# Designing a minibinder against endoribonuclease YbeY

The starting design, a 66-residue minibinder, lays two helices and a tail against the endoribonuclease YbeY from Alphaproteobacteria.

Target: MIHVELTCEEPWDDSADWEKLTLAAARAAVSRTPHGELLTTPAHVEVSVRLTSDDEVHALNLKYRGKDKSTNVLSFPMVQPDLIDTVTQNSDDGEVLLGDIVLAHGVCVAEAAERGITVEQHLSHLMVHGTLHLLGYNHGTDEEGDAMEEIERAALSDLGIADPYLIREE

Starting design: SDDERDIRIILRAYLLMRRLRRDGGDREEVYDILQELLRQTGSPYVREIIRRYMRMVFEPFEVSDF

The two are predicted to dock like this:
Amino acid sequence: MIHVELTCEEPWDDSADWEKLTLAAARAAVSRTPHGELLTTPAHVEVSVRLTSDDEVHALNLKYRGKDKSTNVLSFPMVQPDLIDTVTQNSDDGEVLLGDIVLAHGVCVAEAAERGITVEQHLSHLMVHGTLHLLGYNHGTDEEGDAMEEIERAALSDLGIADPYLIREE
Amino acid sequence: SDDERDIRIILRAYLLMRRLRRDGGDREEVYDILQELLRQTGSPYVREIIRRYMRMVFEPFEVSDF
């Protein structure tokens, strides 16, 4: 089954149940992909989530993407996408790490305010997006981006969150 | 069979990289073990999987943002 291992650093606080929220978002994302069996497999399928500062995400973005700025979310896949089924079905110890998702507090708060949504709603979208990257989705082409956005809308709808791509154009 | 051996090679490469991500370790030693795994298979598909992990020893694979 899908599990989230959450690390929560300052300036993130305990104003919400971040573990419950990130777990629900990760599971909703997976349920809308061809990897739905990850929700019911006896294997322990882990997503490592790090809620942290803009400074830490900035440092990671510079180190690994060459971008000298923070961003909202970074995703670090561990399992090559075409191996997800092989590793899950054949894992000797029953444990599978899909990868790491790292989220920046200040960027997330500012973006939520700009869109007129809650931090919880925006974080849920970023978690869905990051989970899809761990599964090998990307948006390098318009077709890939459209496909990824359709999955995101469906997953967010399951969570009771309005379509983020209709709200933000204003 | 060759398929069963190739699955075991894939799993060993995955477990080695998972341990490196979780616990750290000697990155040069990990790279050398992956090179040895590469020698144990003739499958072009499995060899490319191992080479992708060899690149990941020192840099994360396919880092993405929003």

Binder helices 1 and 3 flank the target stretch from Met78 to Asn90. The tail pairs backbones with target Ser75 and ends beside target His125 and His129. All structures and effects on binding here are computed, not measured. Each step modifies the incumbent, the best design so far.

## Step 1

Arginine 18 goes to phenylalanine and arginine 52 to tryptophan. Arg18 salt-bridges target Asp93 and hydrogen-bonds the Glu95 backbone; Arg52 hydrogen-bonds target Gln80. Predicted affinity declines from the incumbent's. The variant cannot be placed reliably, so the cause stays open.

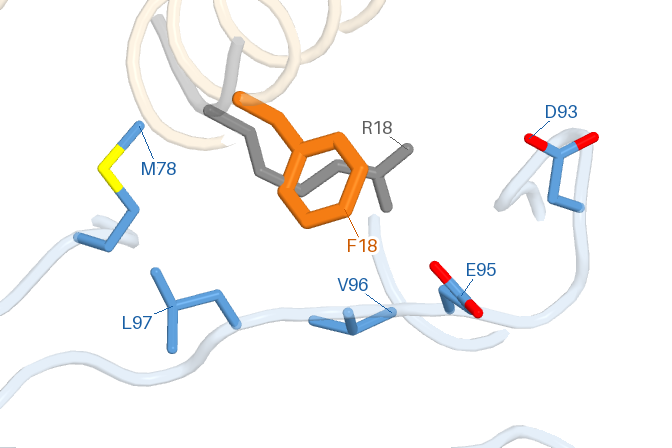
Arginine 18 (gray) to phenylalanine (orange), with target Asp93, Glu95 and Leu97 in blue. Throughout, dashed lines are the polar contacts of just the one model drawn; a bond that most other predictions lack is treated as absent in the text.

## Step 2

Tyrosine 14 goes to methionine and serine 64 to threonine. Tyr14 touches target Val79 and Val87 and hydrogen-bonds the Leu97 backbone; Ser64 pairs with target Ser75. The predicted effect on binding is unfavorable. No dependable pose emerges to explain it.

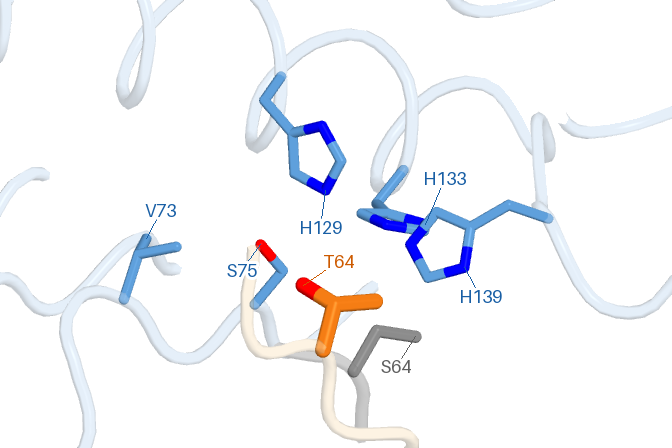
Serine 64 to threonine, near target Ser75 and His133.

## Step 3

The swaps are isoleucine 7 to tyrosine, arginine 18 to histidine, phenylalanine 61 to isoleucine and serine 64 to leucine. The originals meet target Asn90, Asp93, Pro77 (faintly) and Ser75, respectively. The prediction flags a possible affinity loss. Placement is uncertain, and no single swap can be blamed.

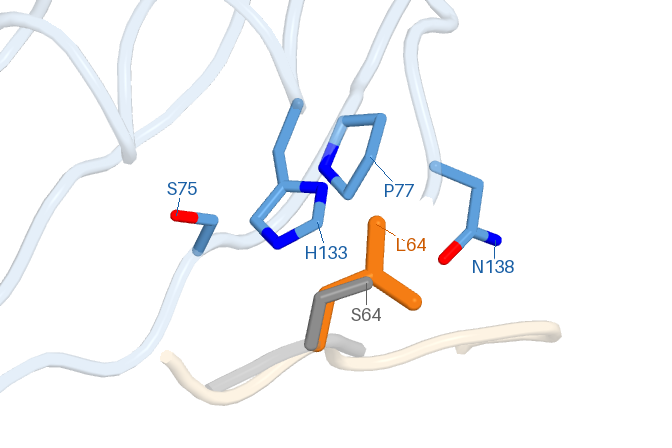
Serine 64 to leucine, near target Ser75, His133 and Asn138.

## Step 4

Tyrosine 14, against target Val79 and Val87, goes to leucine; tyrosine 45, hydrogen-bonded to target Asp82, goes to lysine. The modelled interaction keeps about the strength of the incumbent, which stays. Leu14 retains both valines but loses the backbone bond, while Lys45 salt-bridges Asp82, perhaps compensating.

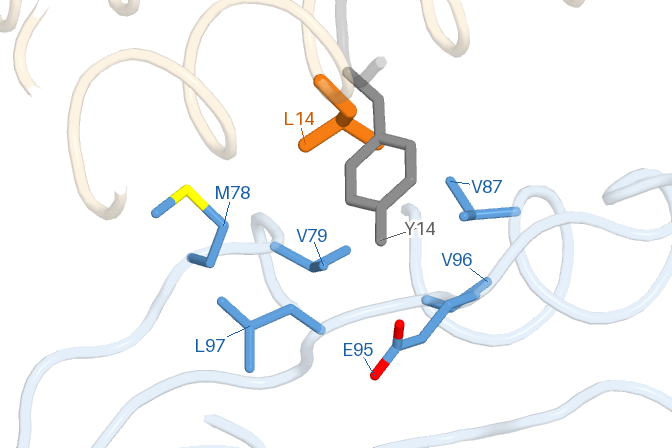
Tyrosine 14 to leucine, near target Val79, Val87 and Leu97.

## Step 5

Tyrosine 14, bonded to the target Leu97 backbone, goes to phenylalanine; proline 60, against target Tyr64 and Phe76, goes to glutamate. Computed affinity falls below the incumbent's. Without a trustworthy pose, a looser tail after losing proline is only a guess.

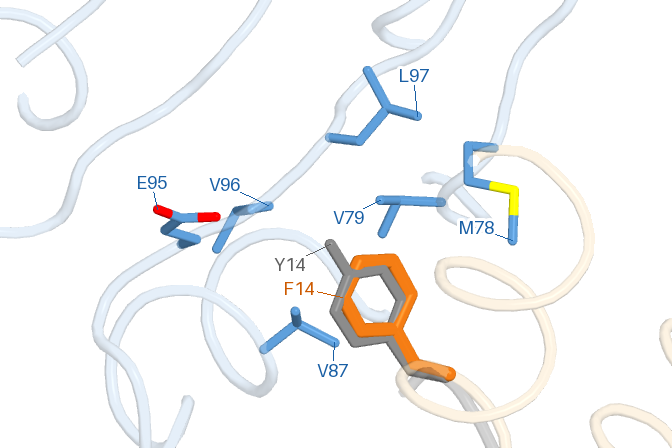
Tyrosine 14 to phenylalanine, near target Val79, Val87 and Leu97.

## Step 6

Leucine 15 goes to lysine, arginine 18 to valine, tyrosine 45 to arginine and arginine 52 to tryptophan. Leu15 has no steady partner; the others engage target Asp93, Asp82 and Gln80, respectively. The expected effect on binding is favorable, and all four swaps carry forward.

Lys15 salt-bridges target Asp92, and Arg45 bonds to target Asp82 and Gln80. Val18 meets target Met78, while Trp52 covers target Met78, Val79 and Gln80. Burying nonpolar surface between charge pairs probably helps, though no swap is isolated.

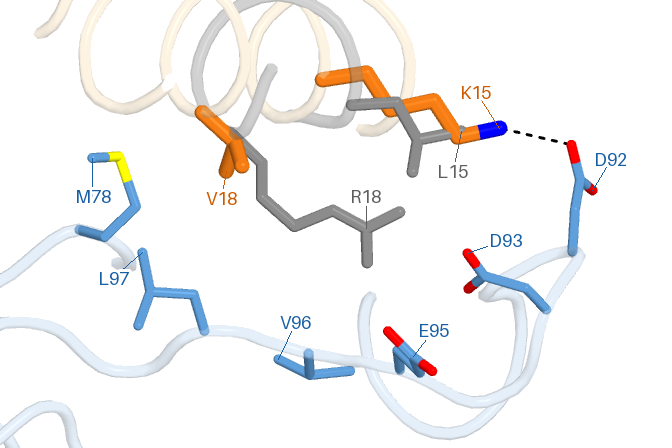
Arginine 18 to valine and leucine 15 to lysine, near target Met78 and Asp92.

## Step 7

Arginine 21 goes to tyrosine and phenylalanine 66 to lysine. Arg21 bonds to target Asp100 and the Phe76 backbone; Phe66 rests against target His125, Leu126 and His129. A possible loss of predicted affinity is flagged. Tyr21 keeps only target Met78, and new Lys66 bonds to target Glu152 and Tyr165 apparently fail to compensate.

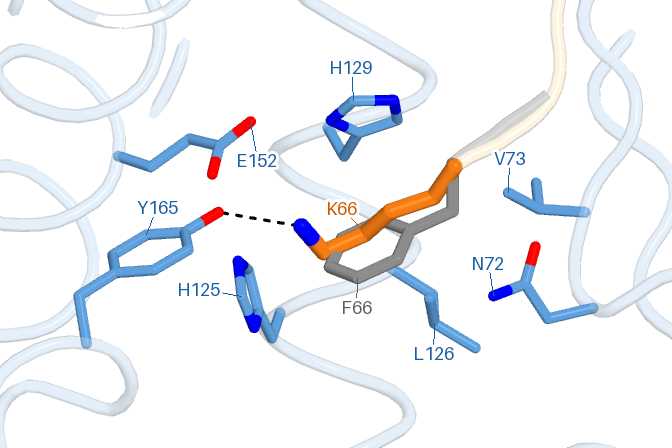
Phenylalanine 66 to lysine, near target His125, Glu152 and Tyr165.

## Step 8

Isoleucine 49, against target Leu83, goes to valine; phenylalanine 61, against target Phe76, goes to proline. The modelled interaction gains strength, making this the incumbent. Val49 keeps Leu83, while Pro61 meets both target Tyr64 and Phe76. Proline's ring may also stiffen the tail in a suitable shape.

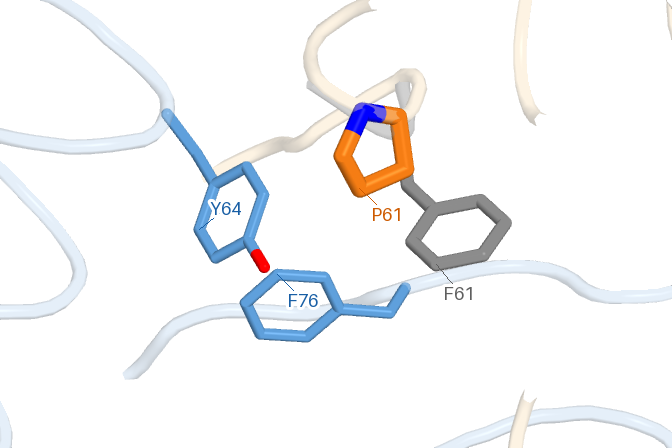
Phenylalanine 61 to proline, near target Tyr64 and Phe76.

## Step 9

Arginine 22, grazing target Glu46 and Leu97, goes to lysine; tryptophan 52, covering target Met78 to Gln80, goes to threonine. Predicted affinity declines. Lys22 salt-bridges Glu46, but Thr52 reaches only Gln80, suggesting that the large ring's coverage matters more.

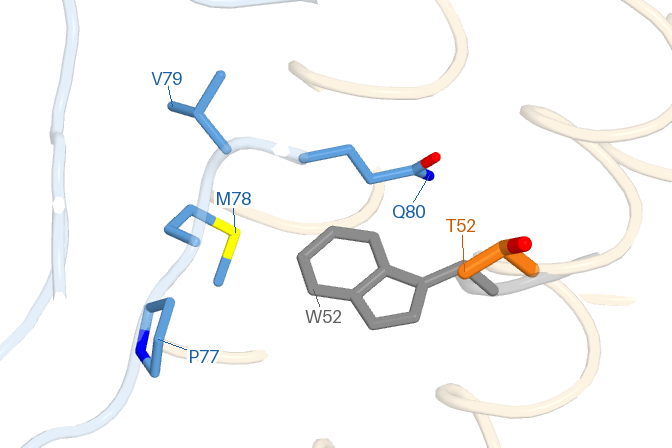
Tryptophan 52 to threonine, near target Met78, Val79 and Gln80.

## Step 10

Tyrosine 14 goes to isoleucine and tyrosine 53 to phenylalanine. They hydrogen-bond the target backbone at Leu97 and Met78, respectively. The computed effect on binding is strongly unfavorable. Both bonds vanish, Ile14 retains only target Val87, and Phe53 hardly reaches the surface. Losing hydroxyls and packing together probably loosens both helices' hold.

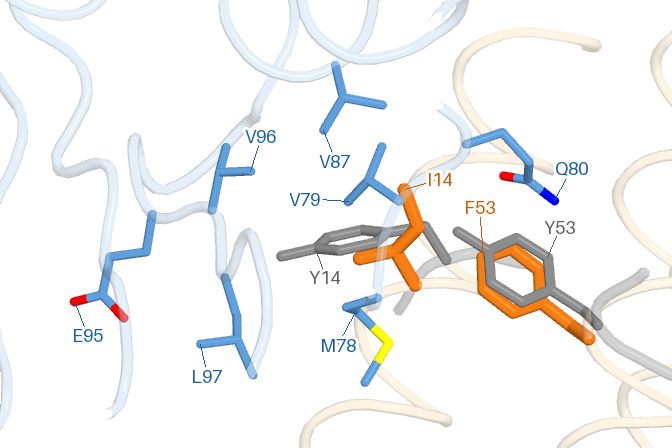
Tyrosine 14 to isoleucine and tyrosine 53 to phenylalanine, near target Met78, Val87 and Leu97.

## Step 11

Methionine 17 goes to glutamate, arginine 45 to aspartate, glutamate 62 to arginine and phenylalanine 66 to methionine. Met17 and Glu62 only brush the target; Arg45 holds target Gln80 and Asp82, and Phe66 lies against target Leu126. The prediction flags a possible large affinity loss. Asp45 has no steady partner and may repel Asp82, although the other three new residues all make contact.

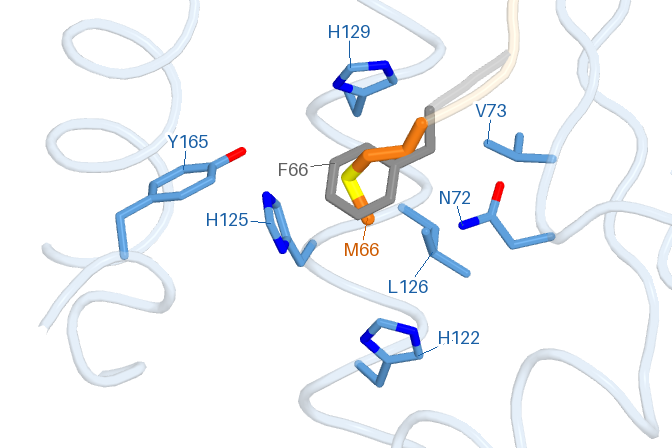
Phenylalanine 66 to methionine, near target His125, Leu126 and His129.

## Step 12

Leucine 11 goes to alanine, arginines 21 and 45 to lysine, and proline 61 to valine. Their target partners include Val87, Asp100, Asp82 and Phe76, respectively. The modelled interaction loses strength against the incumbent. The lysines keep the salt bridges but drop the arginines' other hydrogen bonds, and Ala11 and Val61 scarcely make contact. Any of these losses could contribute.

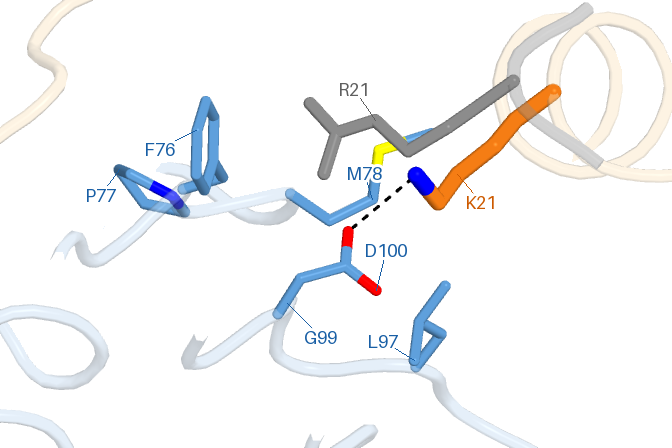
Arginine 21 to lysine, near target Phe76, Met78 and Asp100.

## Step 13

Arginine 22, skimming target Glu46 and Leu97, goes to leucine; tryptophan 52, over target Met78 to Gln80, goes to glutamine. Expected affinity drops. Leu22 finds no lasting partner, Gln52 retains only Gln80, and binder Tyr53 loses its backbone bond. Uncovering Met78 and Val79 again seems costly.

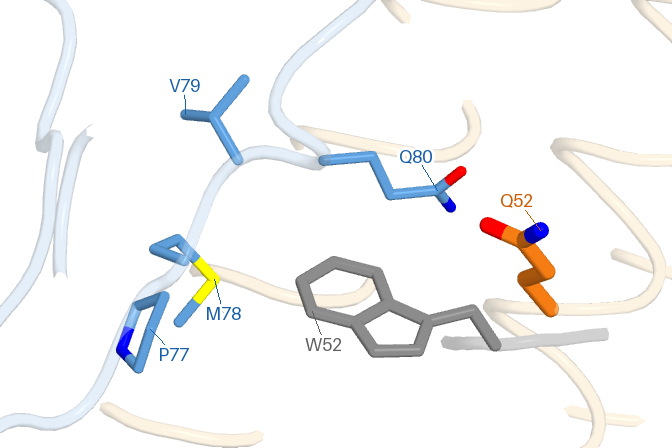
Tryptophan 52 to glutamine, near target Met78, Val79 and Gln80.

## Step 14

Aspartate 65, salt-bridged to target Arg65, goes to glutamate; phenylalanine 66, against target His125, Leu126 and His129, goes to tyrosine. The predicted effect on binding is about null, so the incumbent stays. Glu65 adds target Thr71, but these conservative swaps largely preserve the salt bridge and ring packing, plausibly explaining the tie.

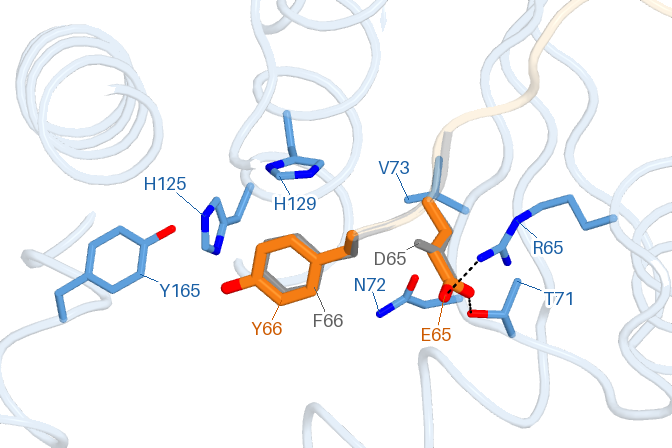
Phenylalanine 66 to tyrosine and aspartate 65 to glutamate, near target Arg65, Thr71 and His129.

## Step 15

Aspartate 23 goes to tyrosine and glutamate 59 to glycine. Neither touches the target steadily. The prediction flags a possible large affinity gain, and both swaps carry forward. The new residues also lack steady partners, so direct contacts do not explain this. Removing negative charges may suit the acidic target, or glycine may ease the turn into the tail.

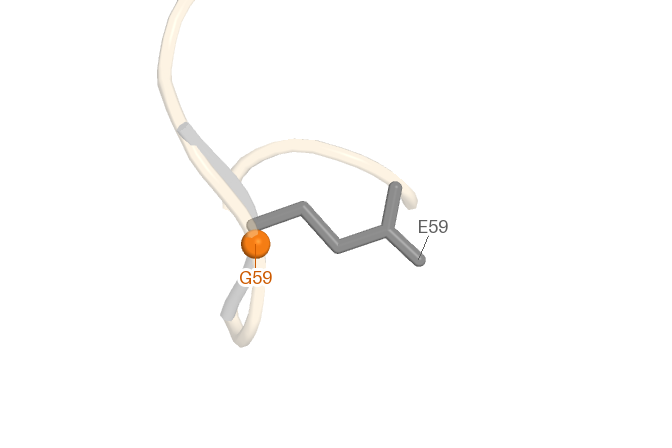
Glutamate 59 to glycine, with no target residue close enough to draw.

## Step 16

Methionine 17, grazing target Met78, goes to glycine; serine 64, paired with target Ser75, goes to arginine. The modelled interaction loses strength. Arg64 keeps the pairing and adds a hydrogen bond to target Asn138, so its contacts offer no clear cause. Glycine may destabilize helix 1.

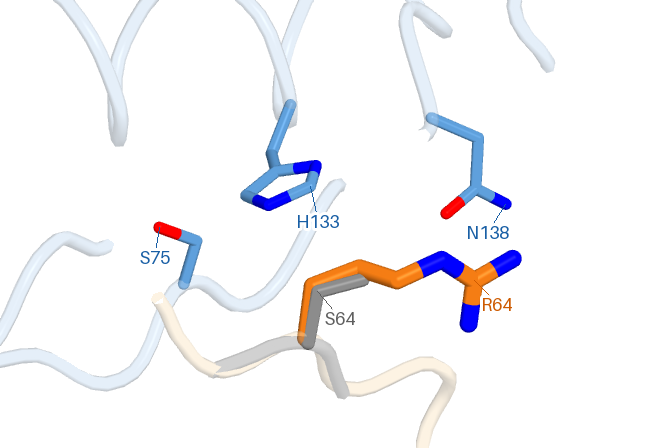
Serine 64 to arginine, near target Ser75, His133 and Asn138.

## Step 17

Isoleucine 10, against target Leu83, goes to valine; glutamate 62, against target Pro77, goes to isoleucine. Predicted affinity declines sharply. Both contacts persist, but binder Arg45 loses its bonds to target Gln80 and Asp82, a possible indirect cause.

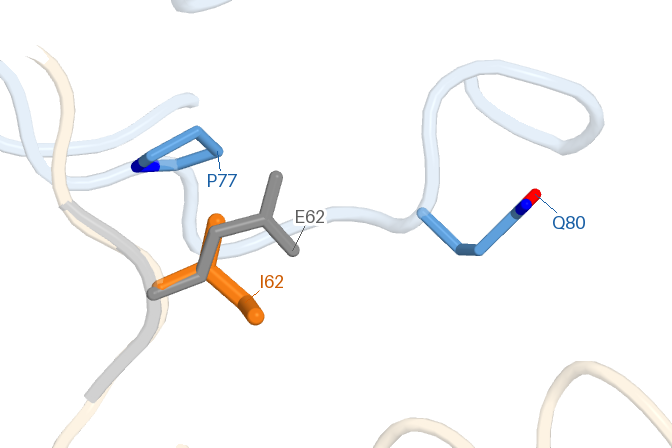
Glutamate 62 to isoleucine, near target Pro77 and Gln80.

## What the predictions favor

The best design comes from step 15, includes the swaps of steps 6 and 8, and is predicted to bind far better than the start.

Final design: SDDERDIRIILRAYKLMVRLRRYGGDREEVYDILQELLRQTGSPRVREVIRWYMRMVFGPPEVSDF

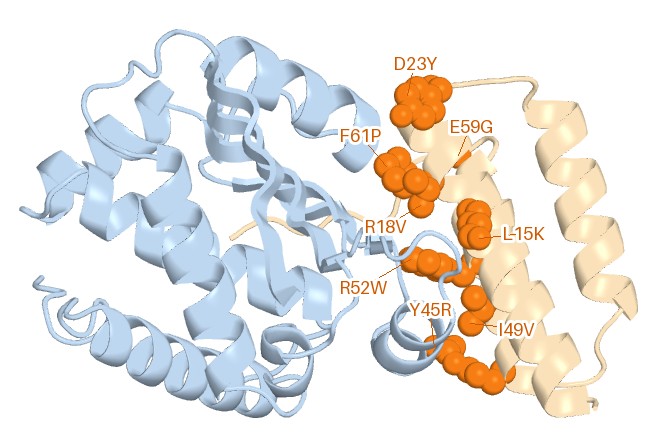
The final complex, with the target pale blue, the binder pale orange and side chains changed from the start as orange spheres.

The predictions favor nonpolar cover over target Met78, Val79, Leu83 and Val87, supplied by binder Ile10, Leu11, Tyr14, Val18, Val49 and the large ring of Trp52. Binder Tyr14 and Tyr53 add hydrogen bonds to the target backbone. Around this patch they favor positive side chains, with binder Lys15, Arg21 and Arg45 facing target Asp92, Asp100 and Asp82.

In the binder's tail, the favored pattern is proline at 61, serine at 64, an acid at 65 and an aromatic ring at 66. Binder Tyr23 and Gly59 are favored as a pair, for unclear reasons.

The predictions disfavor designs that put threonine or glutamine at binder position 52, strip the hydroxyls from both 14 and 53, replace Arg21, or place an acid at 45. Every step combines swaps, so each preference at a single position remains an inference.